The target was a DUF5919 domain-containing protein from Actinomycetes.

Target sequence: MDASSAYATRSEFLSHYPPHSLFDQAHTVRAVGLSLNLVCQQYPEQCLRHLVETGSEVHCLFLDPAGEAIKRREEEEGYTPGHLSGLTDLNIQTLKRARSRMSADARERMLIGTYDETVRFNIFIVDGSLCVMQPYLPAARGVDSPTFVLQRGSNGDGLFATFEQVMMSLWERGTPT

Its site combined a hydrophobic surface of strands and loops (Phe121, Pro135, Leu137, Pro138, Pro146, Phe148) with a helix bearing Leu159, Thr162, Phe163 and Val166. It also took in the small strand residues Ser4, Ser5 and Ala6 and the charged loop residues Arg120 and Asp157.

The starting design was a 78-residue helical minibinder: MSERERLKRELVEFLRQLIQRVIARQARGDDDAEFFDELIEILLDYIGGDFRLPLSPEQIEAISRRARRVIRRIDEAR

The binder's first helix lay against the target's helix, while its second covered the strands and neighbouring loops. All structures and effects on binding described here were computed, not measured.

The first mutant combined Ile40Met and Leu44Thr in the second helix and was a poorer predicted binder than the starting design. Met40 kept isoleucine's contacts with the target's Pro135 and Leu137 and also reached Phe121, but Thr44 only grazed the target's Pro146 and Phe148, where leucine had packed. A smaller, more polar side chain may have covered that patch poorly, although the pair did not show which substitution was responsible. Neither was kept.

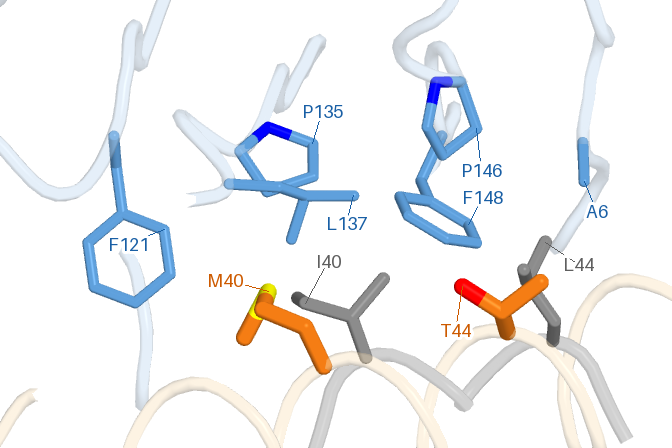
Ile40Met and Leu44Thr, with old side chains in gray, new ones in orange, and target residues including Phe121, Leu137, Pro146 and Phe148 in blue. The close-ups each come from a single predicted structure, whose polar contacts are dashed; the description keeps to bonds found in a majority of the models.

With Arg9Tyr, in the first helix, predicted affinity decreased sharply. Arginine had formed a salt bridge with the target's Asp157, which neutral tyrosine could not reproduce. Losing that charge pair was a plausible cause, but the mutant could not be placed reliably on the target, and the starting design was retained.

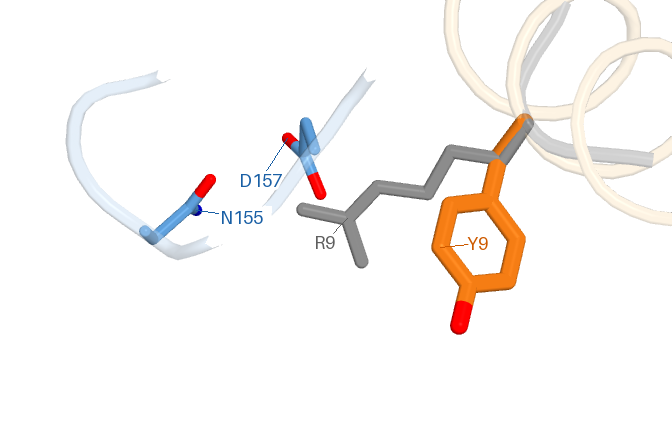
Arg9Tyr, overlaid on the earlier pose, beside the target's Asn155 and Asp157.

Ile47Val, in the second helix, gave a far better predicted binder and became the working design. Valine, shorter by one carbon, touched the same target residues as isoleucine: Ser4, Ser5, Ala6 and Phe148. Elsewhere, the binder's Ile40 gained contact with the target's Phe148, and its Tyr46 replaced Ile19 against the target's Leu159. The salt bridge to the target's Arg120 passed from the binder's Asp31 to Asp32. The smaller side chain may have let the whole helix settle more favorably.

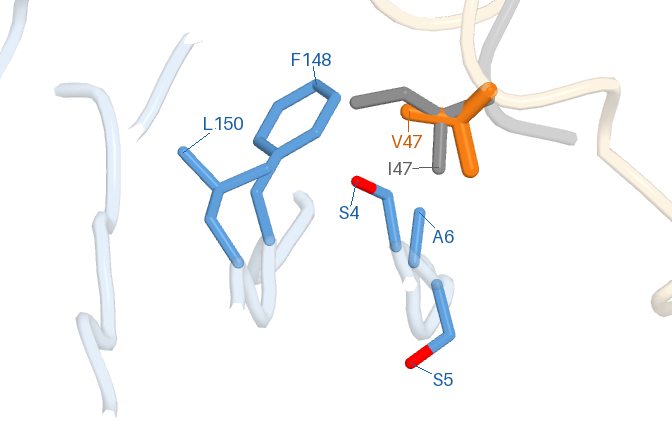
Ile47Val among the target's Ser4, Ser5, Ala6, Phe148 and Leu150.

A mutant carrying Ile40Pro and Ile60Leu was predicted to bind much more weakly than the working design. Pro40 held on to the target's Leu137 but lost Pro135 and Phe148, and the binder shifted on the site. Position 60, in the third helix, had no consistent target contact with either side chain. Because proline lacks the amide hydrogen needed within a helix, it was the likelier cause, though it was not tested alone.

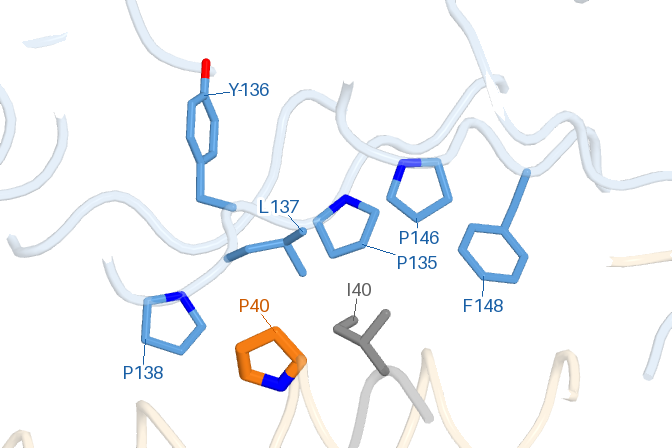
Ile40Pro near the target's Pro135, Leu137 and Phe148.

Tyr46Glu, in the second helix, left predicted affinity far lower. The tyrosine had rested against the target's Leu159, whereas no dependable binding arrangement emerged with glutamate. A carboxylate was probably a poor replacement for an aromatic ring beside that hydrophobic side chain.

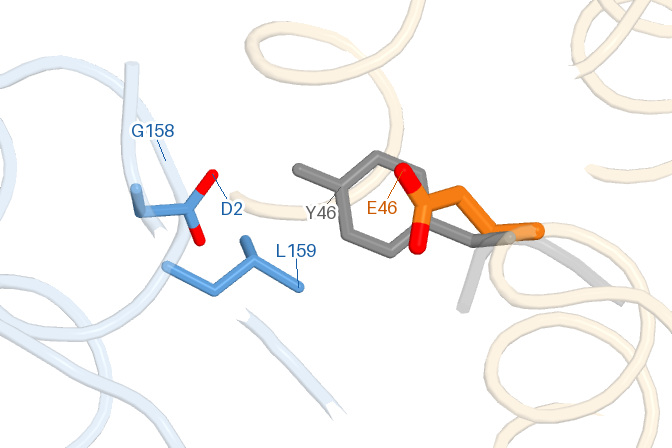
Tyr46Glu, overlaid on the earlier pose, with the target's Asp2, Gly158 and Leu159.

The Leu44Pro mutant was a much poorer predicted binder. Proline still touched the target's Phe148 but no longer reached Pro146. Earlier in the same helix, the binder's Asp32 lost its salt bridge, and Ala33 and Phe36 lost contact with the target's Pro138 and Pro135, respectively. Losses that far away suggested that proline had distorted the helix as well as removing leucine's bulk.

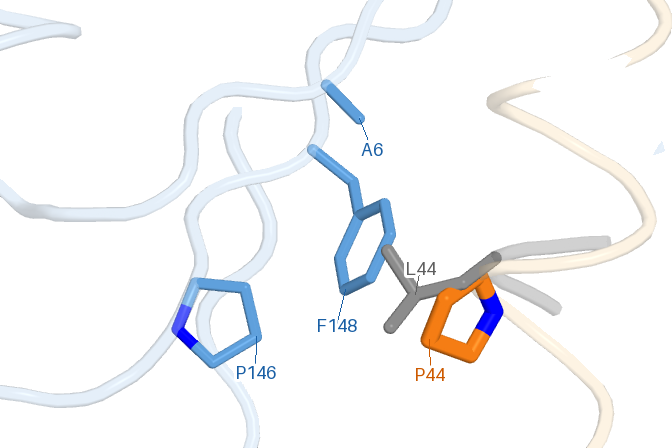
Leu44Pro beside the target's Ala6, Pro146 and Phe148.

After Ile19Trp, in the first helix, predicted affinity decreased greatly. Isoleucine had fitted against Thr162 and Phe163 on the target's helix. The large indole ring may have had no room between the helices, but the mutant's placement was too uncertain to show this.

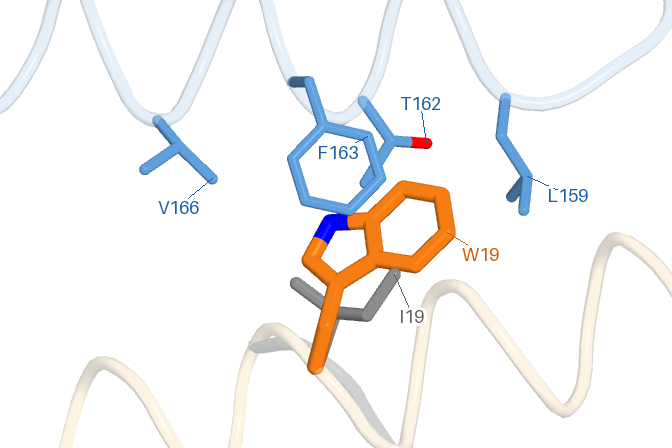
Ile19Trp, overlaid on the earlier pose, facing the target's Leu159, Thr162, Phe163 and Val166.

Phe36Val, in the second helix, was predicted to bind far more weakly. The phenyl ring had spanned the target's Arg120, Phe121, Pro135, Leu137 and Pro138, of which valine reached only Pro138. The binder's Leu44 also came away from the target's Pro146. Hydrophobic character alone appeared insufficient here without the reach and broad face of a ring.

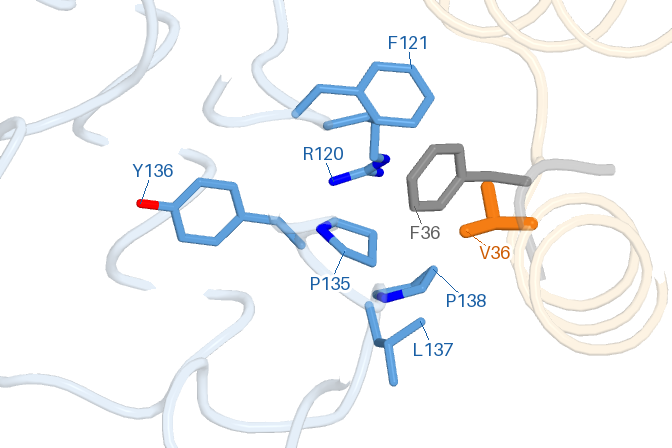
Phe36Val among the target's Arg120, Phe121, Pro135, Leu137 and Pro138.

Ile40Met, now tried alone in the Val47 background, gave much lower predicted affinity. Methionine kept the target's Pro135 and Leu137 but exchanged Phe148 for Phe121. The binder also lost its Asp32 salt bridge and the contact between Phe36 and the target's Pro135. Compact, branched isoleucine seemed to fit this space better than a longer, flexible chain that could disturb its neighbours.

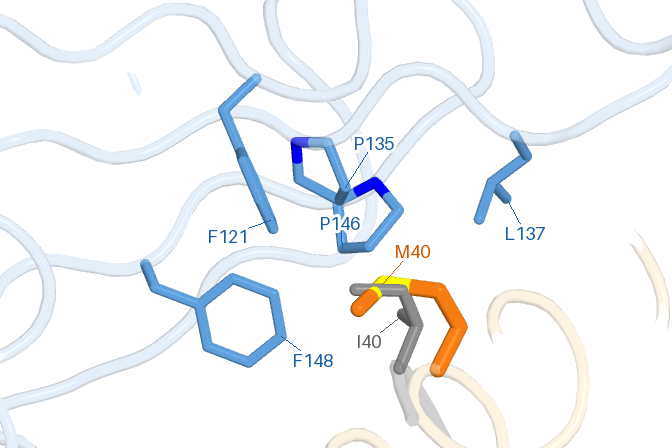
Ile40Met with the target's Phe121, Pro135, Leu137 and Phe148.

Gln26Asp, late in the first helix, left predicted affinity essentially unchanged. Glutamine had leaned on the target's Arg120; aspartate did too, adding a salt bridge to it and a contact with the target's Thr118. The binder's Asp32 lost its own bridge to that arginine, so one charge pair may simply have replaced another. The working design kept Gln26.

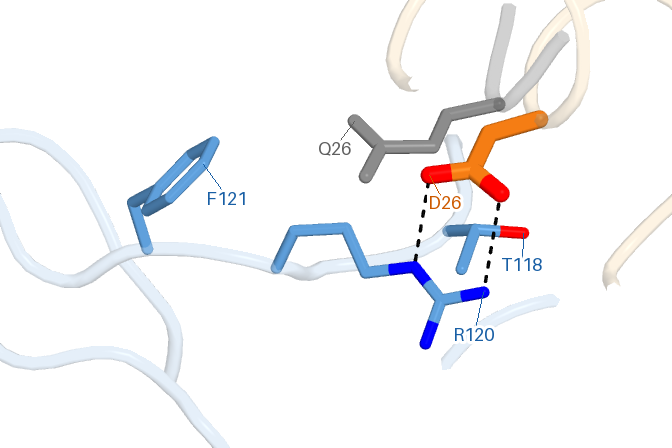
Gln26Asp beside the target's Thr118, Arg120 and Phe121.

When Arg25Leu in the first helix was paired with Phe51Gln in the second, predicted affinity increased, and both substitutions joined Val47 in the working design. Position 25 had no persistent target contact before or after. Phe51 had none in the preceding working design either, and Gln51 merely brushed the target's Ser4. The contacts did not explain the gain.

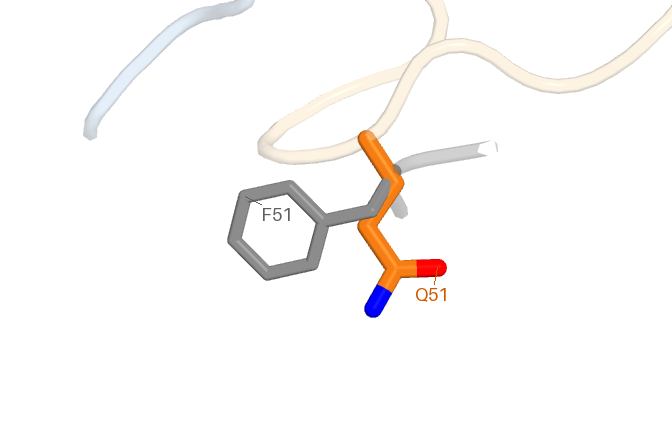
Phe51Gln, with no target residue near enough to be drawn.

Phe36His together with Val47Leu made a poorer predicted binder. His36 stayed against the target's Arg120 and Phe121, touched Pro138 and hydrogen-bonded to the backbone of Tyr136, but gave up Pro135 and Leu137. Leu47 kept the target's Phe148 while leaving Ser4, Ser5 and Ala6 for Leu150 and Leu159, and the binder's Ile40 lost its hold on the target's Phe148. Either the smaller, more polar ring or the bulkier leucine could have been responsible, and neither was carried forward.

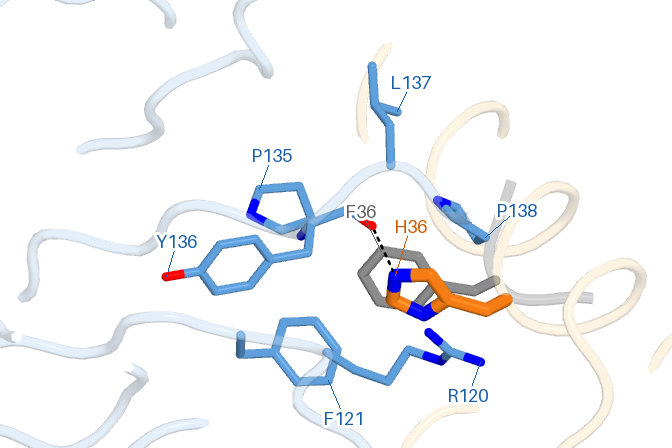
Phe36His among the target's Arg120, Phe121, Pro135, Tyr136, Leu137 and Pro138.

The mutant with Ile23Tyr and Arg52Val was predicted to bind about as tightly as the working design and was not adopted. On the first helix, Tyr23 kept the target's Val166, lost Phe121, reached Ser169 and Leu170, and formed a hydrogen bond with Arg173. Position 52, in the second helix, made no lasting target contact in either form. The new interactions may only have balanced the lost packing.

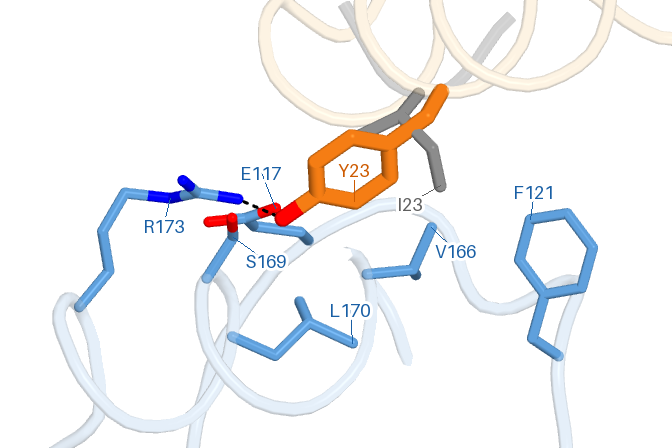
Ile23Tyr near the target's Phe121, Val166, Ser169, Leu170 and Arg173.

With Val12His and Gln20Phe, both in the first helix, the design was predicted to bind more tightly, and both entered the working design. His12 lay against the target's Gly158, as valine had. Gln20 had made no regular contact, whereas Phe20 packed against the target's Gln165 and Val166. The binder's Leu43 also gained the target's Leu159, and its Gln51 hydrogen-bonded to the target's backbone at Ala6. Added aromatic coverage of the target's helix was a reasonable explanation, but the substitutions were not tested separately.

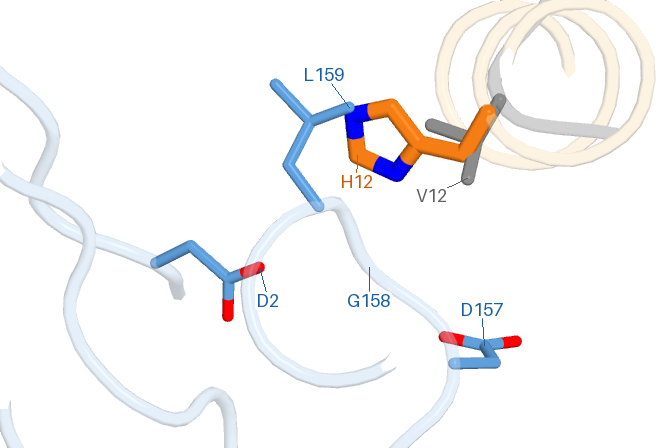
Val12His beside the target's Asp157, Gly158 and Leu159.

Phe36Tyr made little difference to predicted affinity. Tyrosine preserved packing with the target's Arg120, Phe121 and Pro135, traded Leu137 for Tyr136, and formed hydrogen bonds to the backbones of Arg120 and Tyr136. Nearby, the binder's Asp37 gained a salt bridge with the target's Arg141, while its Ala33 left the target's Pro138. The ring probably preserved the essential fit, with the new polar bonds offset by lost packing or the cost of shedding water. Phe36 was retained.

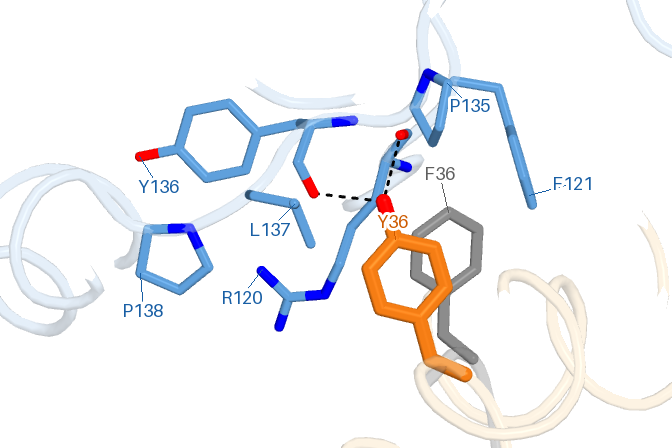
Phe36Tyr among the target's Arg120, Phe121, Pro135, Tyr136 and Leu137.

Leu43Pro, in the middle of the second helix, produced a far poorer predicted binder. Leucine had bridged the target's Phe148 and Leu159, linking the strand and helix parts of the site. The mutant had no trustworthy modelled position, but proline would be expected both to remove that packing and to disrupt the helix.

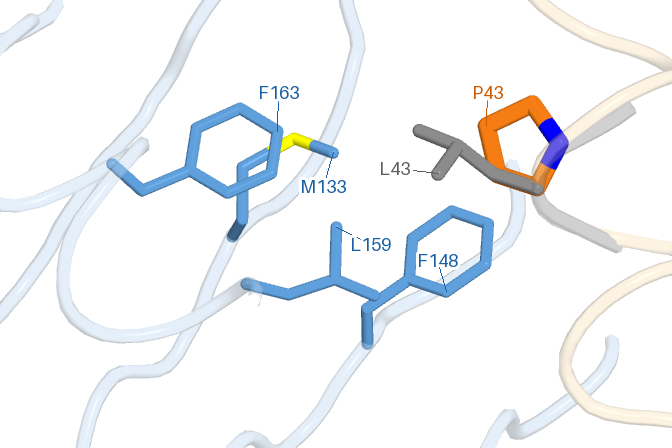
Leu43Pro, overlaid on the earlier pose, with the target's Met133, Phe148, Leu159 and Phe163.

The best design overall carried Val12His, Gln20Phe, Arg25Leu, Ile47Val and Phe51Gln, and its predicted affinity was far higher than that of the starting design. Its interface was modelled with confidence.

Final sequence: MSERERLKRELHEFLRQLIFRVIALQARGDDDAEFFDELIEILLDYVGGDQRLPLSPEQIEAISRRARRVIRRIDEAR

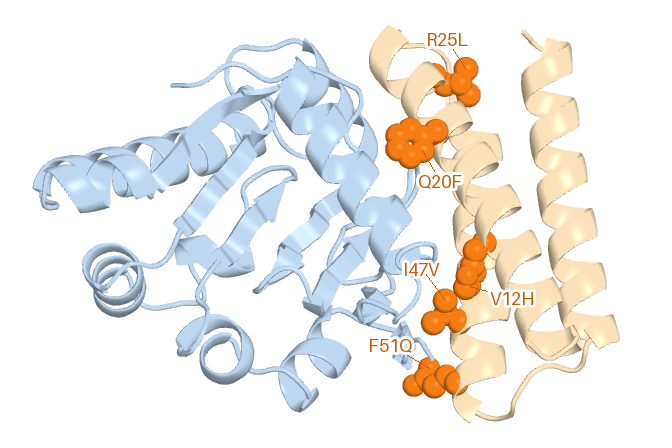
The final complex, with the target in pale blue, the binder in pale orange and side chains that differ from the start as orange spheres.

Taken together, the predictions favored an unbroken second helix presenting closely fitted hydrophobic side chains. Binder position 36 did best with phenylalanine or tyrosine against the target's Arg120, Phe121 and Pro135. Isoleucine at 40, leucines at 43 and 44, and a small valine at 47 gathered around the target's Phe148, while tyrosine at 46 covered the target's Leu159. Valine at 47 was the only substitution to improve predicted binding on its own.

On the first helix, the favored design had arginine at 9 opposite the target's Asp157 and compact isoleucine at 19 against the target's helix, while 23 appeared to accept isoleucine or tyrosine. An acidic side chain at either 26 or 32 could partner the target's Arg120. The binder's His12 with Phe20, and Leu25 with Gln51, were supported only as pairs.

The predictions argued against proline within the second helix, tyrosine at 9, tryptophan at 19, a small side chain at 36, methionine at 40 and a negative charge at 46. Extra hydrogen bonds or salt bridges brought no clear predicted gain where they displaced existing contacts, so the favored course was to preserve the hydrophobic fit before adding polar interactions.